# A nanobody on the helical face of a RelE/ParE toxin

The surface covered by this nanobody lay mainly along two helices, where hydrophobic side chains sat among acidic and basic ones. It belonged to a type II toxin-antitoxin system RelE/ParE family toxin from Sphingobacteriaceae.

The target: MAKRRLVISRSAYLDIDRIVEFNNTRNQSDTYSKKIIKGLFSYFNVLIVNPNIGIKTNDPKVLLLVWDLFYILYEVSNNLIIILSIYHQKENLKR

The starting nanobody: DVQLQASGGGSVQAGGSLRLSCVASQNISNLIIMGWYRQVPGSQRERVALIMPNDPDLAGSVEGRFTISRDNAKNSIYLQMNNLKPEDSAVYYCRAIGEQIYWGQGTQVTVSS

Predicted structure:
């Protein structure tokens, strides 16, 4: 059987870059950003195995995974998981 | 451990072109975001261009003039800079994100009017 695939959307890639650059600039170090990246990819792997662990949102296709101080919005279709957005807890206004 | 080597900087007149290269010491297919940042002394480093798997994103100030590309076979990314302006003068840095964050050394770009 083909394994489920995970795809990171353009918006989510830009979210990752924003989070990394914000923390690197604020801390003048990439130590925390490295922990964030490691954690994100660990949870991406969890989603591949168990895609429905997220909380349902108002959009029936979109699930919310809460990890540490981050919100991860994603959808599951057939054998595909699409990471839609990644936000820090302080950034959850409007998105 | 990934090492990044940036090159291709130099001096040109306004309207000229330069091509920056960033060569990685290992396979870049495992890197999720690569890109270019630039810094003028006394200012914060600013994003110029990112490349995700075959999906570029350019800063508004360089859109239409710069192009970013990657060549997985050569473990490289490139920044083609056309129609250069004096305000593009800066030290340009290559950055990659994978399991860690990697920076290359800077390469100076100087555009004279």

Every structure and outcome here was computed, not measured in a laboratory. Numbering runs sequentially along each chain, without an antibody scheme.

At the outset, the binder's Tyr37, Arg47 and Arg95 gathered around target Asp17 and Glu21. Of its three binding loops, CDR1 and CDR2 met target Tyr13, while CDR3 reached target Val20 and Ile37. Each variant made substitutions in the parent sequence, meaning the best nanobody so far.

## The loops across the helices

Once tyrosine was in place of both Leu50 and Pro53, with histidine in place of Ile101, predicted affinity was far lower. The original residues had rested against target Asp17, Tyr13 and Val20, respectively. No reliable pose emerged, so crowding by the new rings was only a possibility.

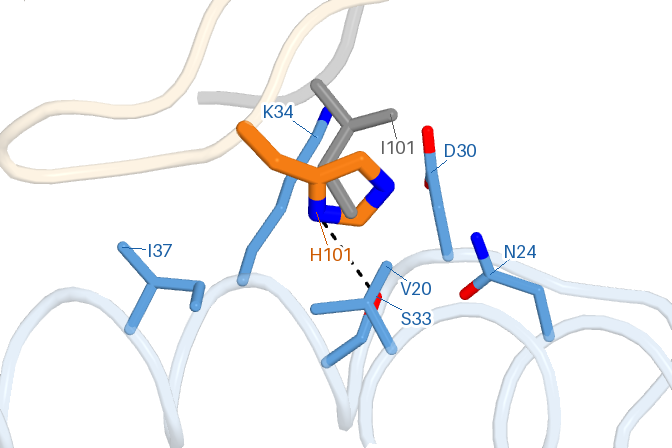
Histidine in place of Ile101 near target Val20 and Ser33, with the old side chain gray, the new orange and the target blue. In every panel, a dashed line is a polar contact in that particular model; the text goes by what most predictions agree on, which may be fewer bonds.

Phenylalanine in place of both Ile32 and Met52, with serine in place of Gln100, made predicted binding far stronger. Phe32 added target Tyr13 to its contact with Phe41, and Phe52 spread from target Tyr13 to Arg10 and Leu14, while Ser100 only grazed the target. Broader packing may have outweighed the contacts that neighboring CDR2 residues lost with Arg10. This became the parent sequence.

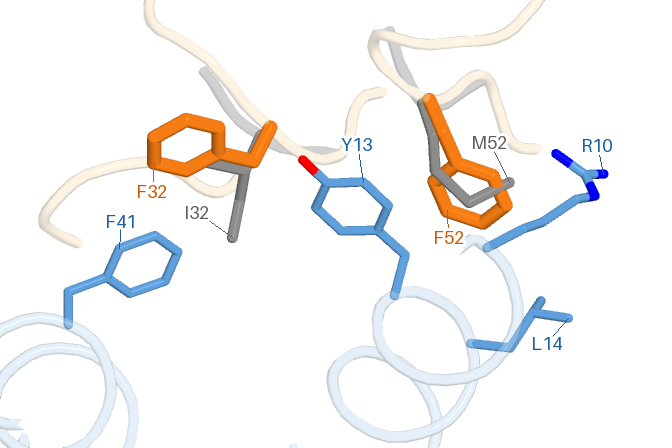
Phenylalanine in place of Met52 and Ile32, near target Tyr13 and Phe41.

With isoleucine in place of Pro53, tyrosine in place of Gly98 and aspartate in place of Ser100, computed affinity was higher than the parent's. Position 53 let go of target Tyr13, but in CDR3, Tyr98 settled against target Phe41 and Asp100 formed salt bridges with target Lys34 and Lys38. Aromatic packing and matched charges plausibly contributed, and all three substitutions were carried forward.

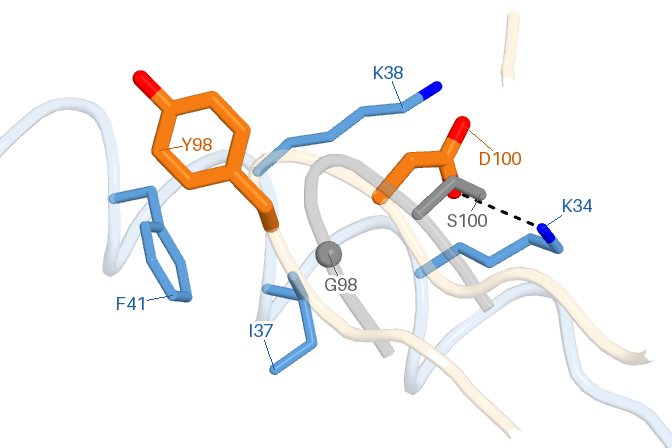
Aspartate in place of Ser100 and tyrosine in place of Gly98, near target Lys34, Lys38 and Phe41.

## Around target Phe41 and the lysine pair

The variant with isoleucine in place of Tyr98 and tyrosine in place of Ile101 was predicted to reduce affinity sharply. Ile101 had nestled among target Val20, Ser33, Lys34 and Ile37, perhaps too tight a space for a ring. The aromatic partner of target Phe41 also went, and no dependable pose separated these explanations.

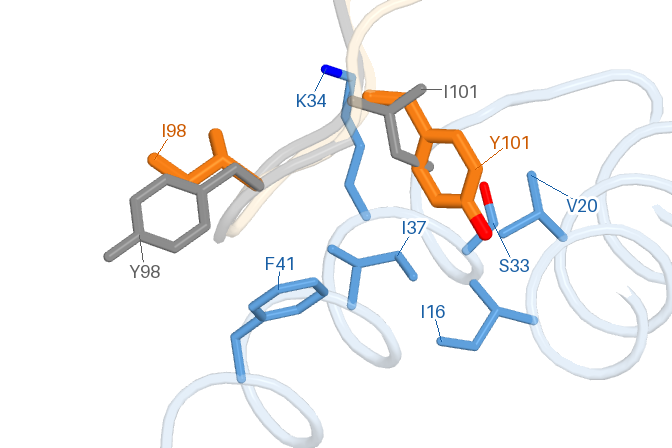
Tyrosine in place of Ile101 and isoleucine in place of Tyr98, overlaid on the parent pose near target Ile37 and Phe41.

Once proline was in place of Leu50, serine in place of Pro56 and asparagine in place of Asp100, expected affinity fell steeply. Position 50 lost target Tyr13 and Asp17, and position 56 lost its backbone hydrogen bond to target Arg10. Asparagine, similar in shape to aspartate but neutral, could not keep the salt bridges.

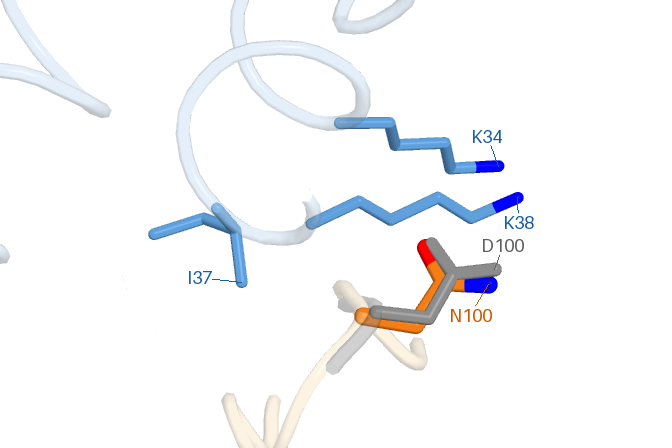
Asparagine in place of Asp100, near target Lys34 and Lys38.

Valine in place of Ile28, serine in place of Tyr98 and proline in place of Glu99 made modelled binding much weaker. Ile28 had made no lasting contact, but the other two had touched target Phe41, and Glu99 had hydrogen-bonded to target Asn45. That suggested damage in CDR3, though the new pose was uncertain.

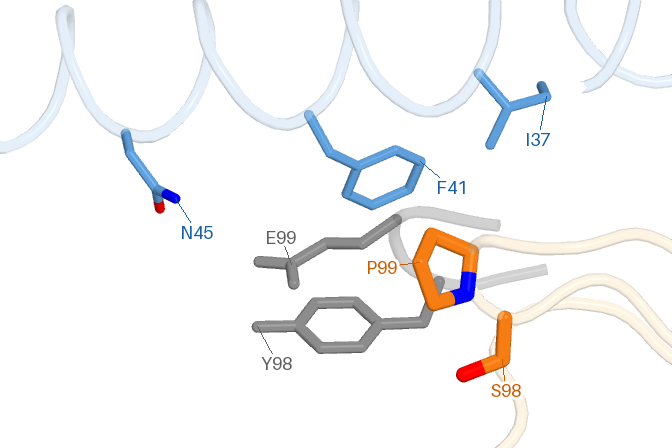
Proline in place of Glu99 and serine in place of Tyr98, near target Phe41 and Asn45.

With asparagine in place of Asp57, isoleucine in place of Tyr98 and methionine in place of Glu99, predicted affinity was far below the parent's. Asp57 had lain against target Arg10, Tyr13 and Leu14. Hydrophobic replacements beside target Phe41 apparently could not make up for what was removed, but no trustworthy pose showed why.

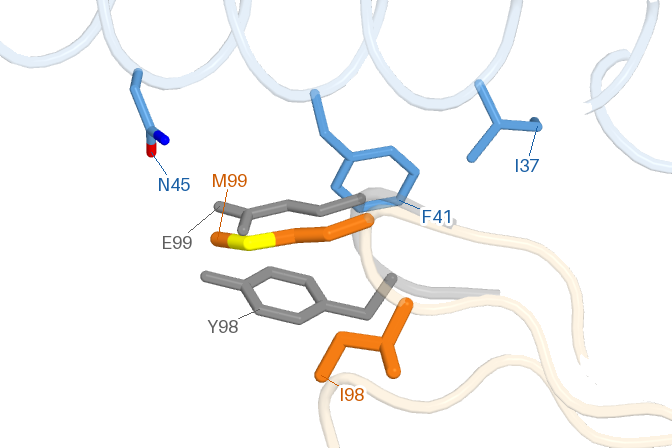
Methionine in place of Glu99 and isoleucine in place of Tyr98, near target Phe41.

Leucine in place of Ile51, tyrosine in place of Asp57 and aspartate in place of Ile97 amounted to a large predicted loss of affinity. Ile51 had been marginal, whereas Ile97 had covered target Ile37 and Phe41. A charge on that hydrophobic patch was probably costly, although the complex could not be modelled confidently.

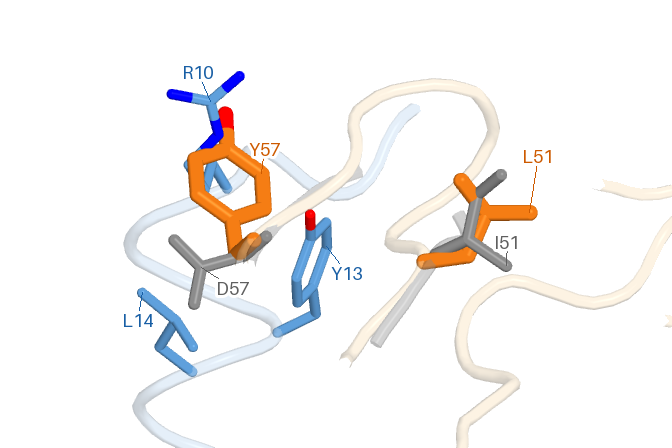
Tyrosine in place of Asp57 and leucine in place of Ile51, overlaid on the parent pose near target Tyr13.

Once threonine was in place of Pro56, serine in place of Tyr98 and asparagine in place of Asp100, computed affinity was far lower. Thr56 kept the backbone bond to target Arg10. The likelier causes lay in CDR3, where Ser98 only brushed target Phe41 and the lysine salt bridges disappeared.

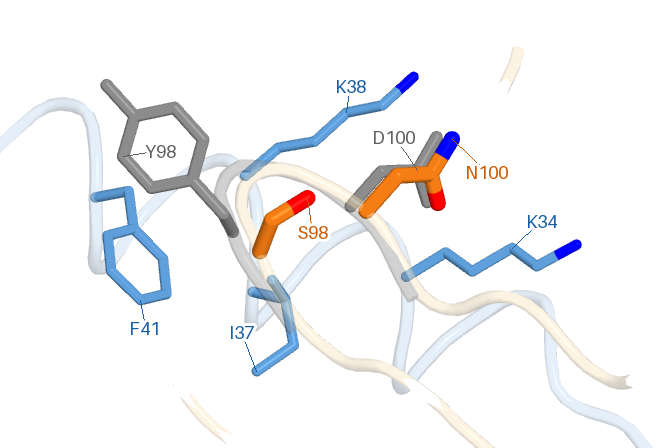
Asparagine in place of Asp100 and serine in place of Tyr98, near target Lys38 and Phe41.

## Around target Arg10 and the neighboring strand

Asparagine in place of Leu31, isoleucine in place of Leu50 and phenylalanine in place of Ile51 made predicted binding far weaker. Position 31 traded packing against target Leu6 for a backbone hydrogen bond to Tyr13, while position 50 kept target Asp17 but lost Tyr13. The new bond seemingly did not repay the lost hydrophobic contact.

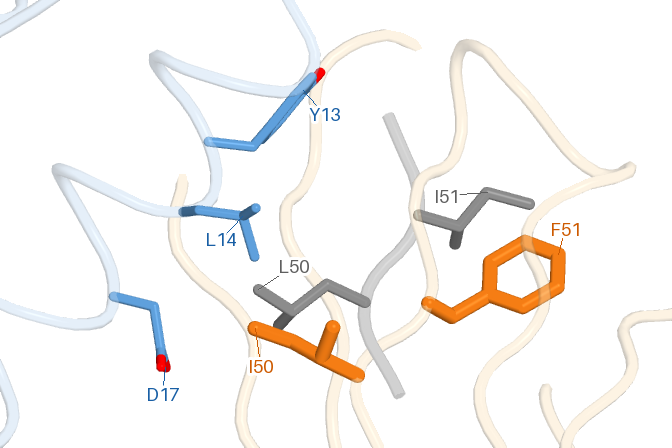
Isoleucine in place of Leu50 and phenylalanine in place of Ile51, near target Tyr13 and Asp17.

With leucine in place of Pro56 and asparagine in place of Asp57, expected affinity was much lower than the parent's. Both new residues merely skimmed target Arg10, and contacts with target Val7 and Ile8 were lost elsewhere. This CDR2 segment may have depended on proline's rigidity, aspartate's charge, or both.

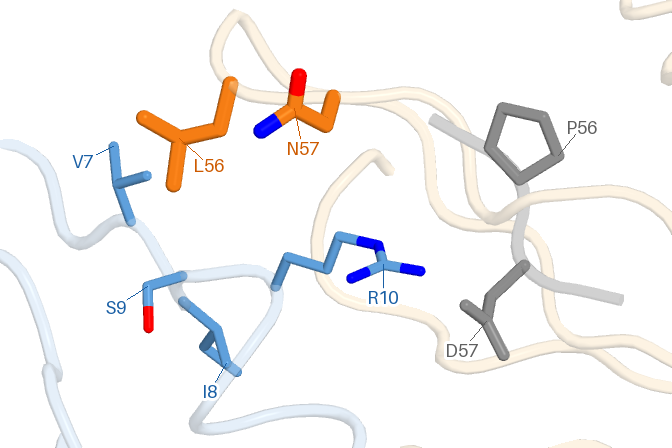
Asparagine in place of Asp57 and leucine in place of Pro56 near target Arg10, with the parent overlaid on the new pose.

The variant with phenylalanine in place of Leu31, threonine in place of Pro56 and glycine in place of Glu99 was predicted to reduce affinity. Thr56 held its backbone bond, but position 31 left target Leu6 and position 99 lost its grip on target Phe41 and Asn45. New packing by binder Phe32 apparently fell short of compensating.

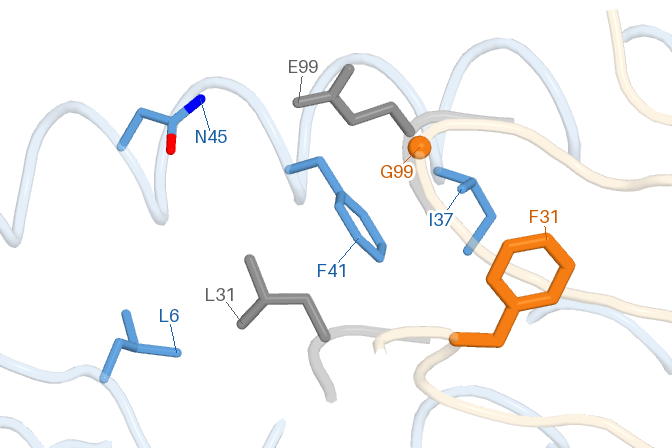
Glycine in place of Glu99 and phenylalanine in place of Leu31, near target Leu6 and Asn45.

Once isoleucine was in place of Pro56, tyrosine in place of Asp57 and valine in place of Tyr98, modelled affinity dropped sharply. The backbone bond at 56 survived, but Tyr57 retained only target Leu14, and Val98 scarcely reached target Phe41. Thinner packing in both loops was a plausible cause.

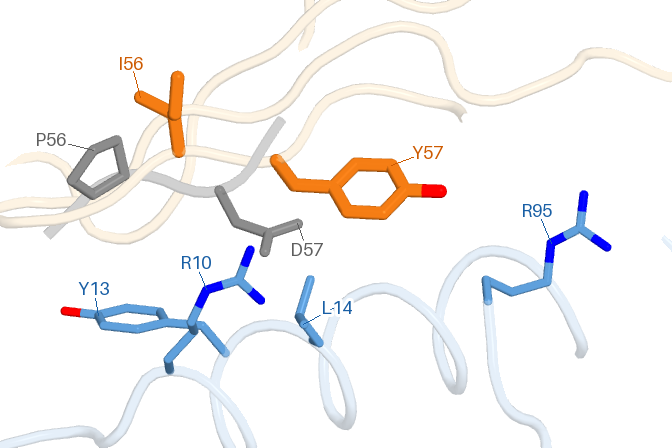
Tyrosine in place of Asp57 and isoleucine in place of Pro56, near target Arg10 and Leu14.

## The hydrophobic surface from target Ile8 to Ile37

Threonine in place of Ile51, asparagine in place of Asp57 and glycine in place of Ile101 made computed binding much weaker. No convincing pose was found. Glycine presumably left the space between target Val20 and Ile37 empty, while asparagine removed a negative charge near target Arg10.

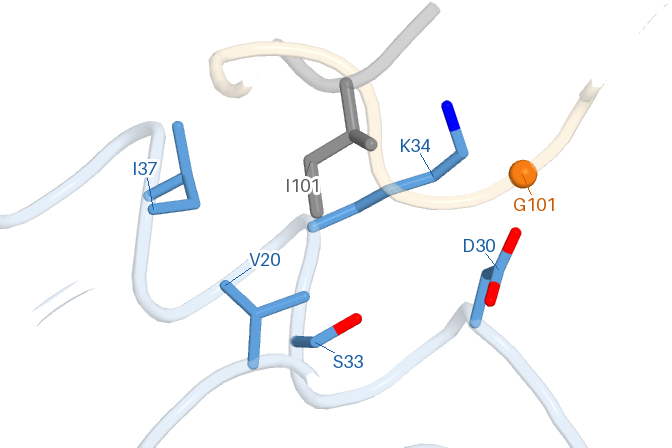
Glycine in place of Ile101, overlaid on the parent pose near target Val20 and Ile37.

With valine in place of both Phe52 and Ile101, and asparagine in place of Ile97, predicted affinity was far below the parent's. Phe52 had covered target Val7, Ile8 and Tyr13, and both isoleucines had met target Ile37. Smaller or more polar side chains probably filled these sites poorly, though the pose remained unresolved.

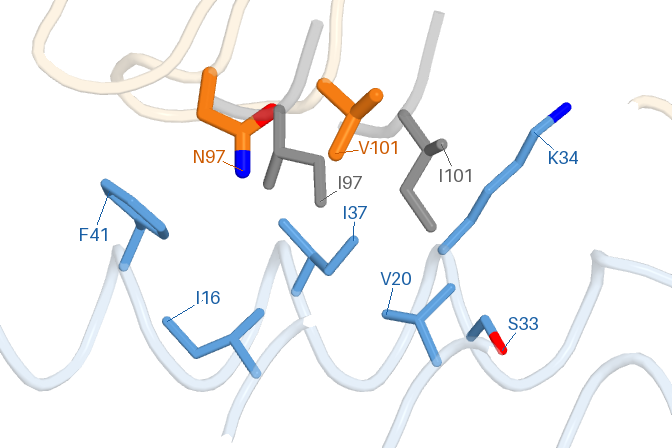
Valine in place of Ile101 and asparagine in place of Ile97, near target Val20 and Ile37.

Serine in place of Pro56, tyrosine in place of Arg95 and leucine in place of Ile101 brought a large predicted reduction in affinity. Position 95 exchanged salt bridges to target Asp17 and Glu21 for a hydrogen bond to Asp17. Leu101 lost packing against target Ile37 and Ser56 hardly met target Arg10, so the blame may have been shared.

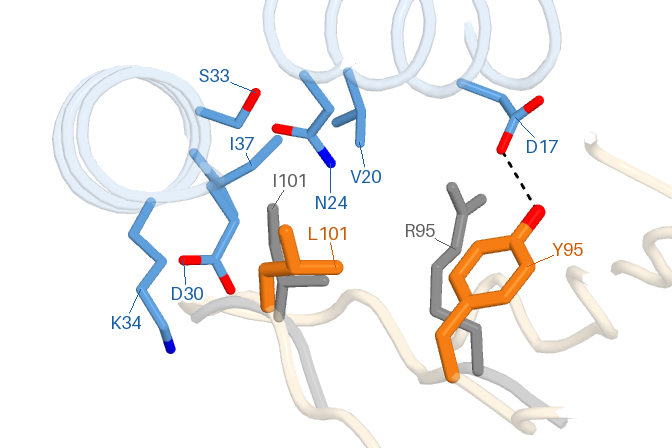
Leucine in place of Ile101 and tyrosine in place of Arg95, near target Asp17 and Val20.

Once leucine was in place of Phe52 and asparagine in place of Ile53, expected affinity was higher. Leu52 released target Val7 but kept Ile8 and Tyr13, and position 53 still made no lasting contact. Elsewhere some contacts went, while binder Leu31, Ile97 and Trp103 gained target Ile8, Ile16 and Asp30, respectively. The nanobody may have seated itself better, and this became the parent sequence.

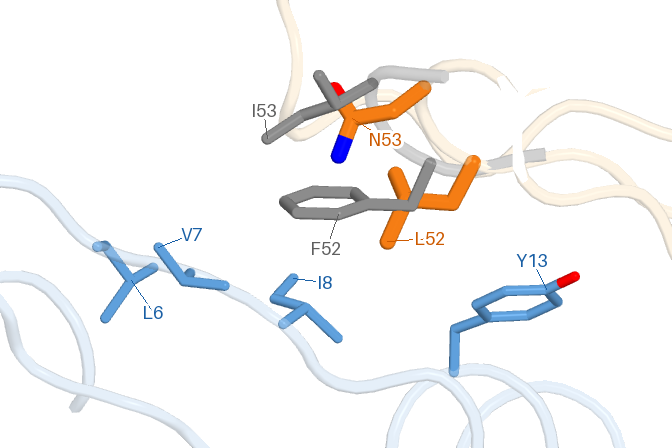
Leucine in place of Phe52 and asparagine in place of Ile53, near target Ile8 and Tyr13.

Serine in place of Asp57, methionine in place of Ile97 and glutamine in place of Ile101 made predicted binding far weaker. These positions lost, in turn, a salt bridge to target Arg10 and packing against target Phe41 and Val20. New hydrogen bonds to target Tyr13 and Ser33 seemed a poor exchange.

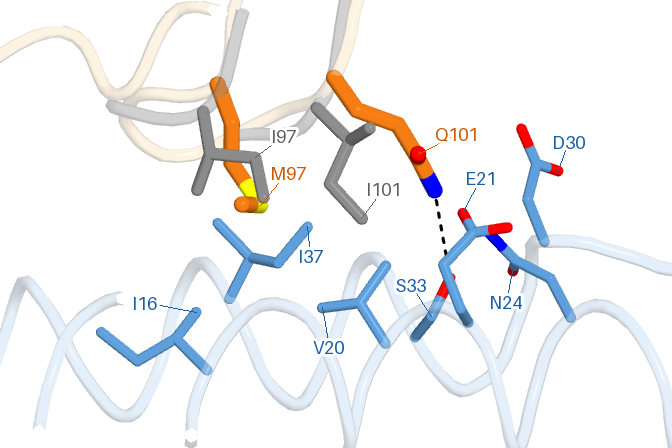
Glutamine in place of Ile101 and methionine in place of Ile97, near target Val20 and Ser33.

With glutamine in place of Glu99, glutamate in place of Asp100 and leucine in place of Ile101, computed affinity was lower than the parent's. Gln99 stayed on target Phe41, but Glu100 bridged only to target Lys38, and Leu101 lost target Ser33 and Ile37. Length and branching appeared to matter even in conservative substitutions.

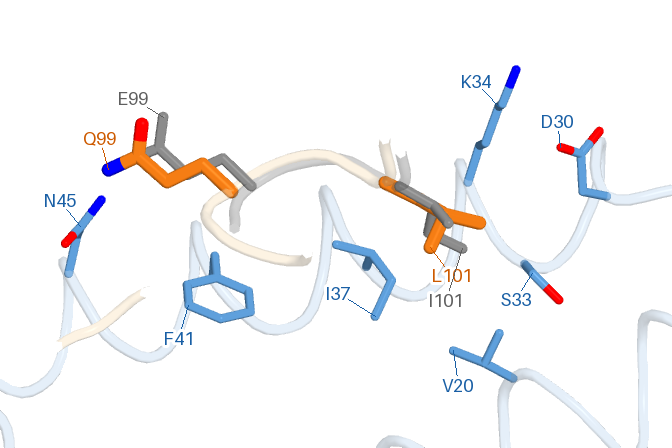
Leucine in place of Ile101 and glutamine in place of Glu99, near target Ile37 and Phe41.

## The whole interface

The best design carried Phe32, Leu52, Asn53, Tyr98 and Asp100. Its interface was modelled with confidence, and it was predicted to bind far better than the starting nanobody.

Its sequence: DVQLQASGGGSVQAGGSLRLSCVASQNISNLFIMGWYRQVPGSQRERVALILNNDPDLAGSVEGRFTISRDNAKNSIYLQMNNLKPEDSAVYYCRAIYEDIYWGQGTQVTVSS

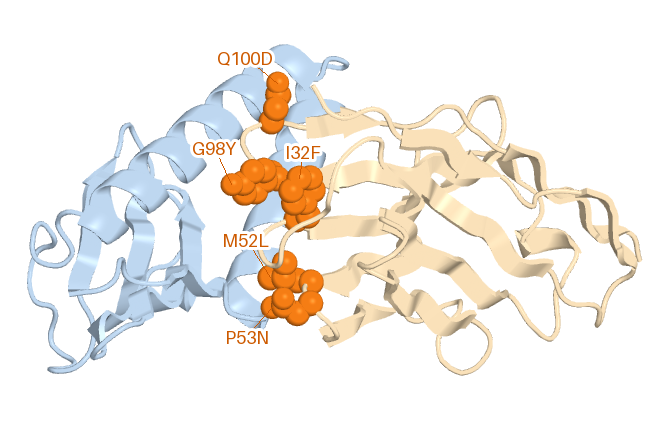
The final complex, with the target pale blue, the binder pale orange and side chains changed from the start as orange spheres.

The predictions favored matched charges around a hydrophobic center. Binder Arg47 and Arg95 answered target Asp17, with Arg95 also reaching target Glu21. Binder Asp55 and Asp57 faced target Arg10, and Asp100 spanned target Lys34 and Lys38. For packing, they favored leucines at binder positions 31, 50 and 52 along the target's strand and Tyr13, isoleucines at 97 and 101 between the helices, and an aromatic ring at 98 against target Phe41.

They disfavored variants that neutralized binder positions 57, 95 or 100, removed the ring at 98, made 97 polar, or reshaped Ile101. Because substitutions always came in groups, each preference remained an inference about what this surface wanted: closely fitted hydrophobic side chains, bordered by complementary charges.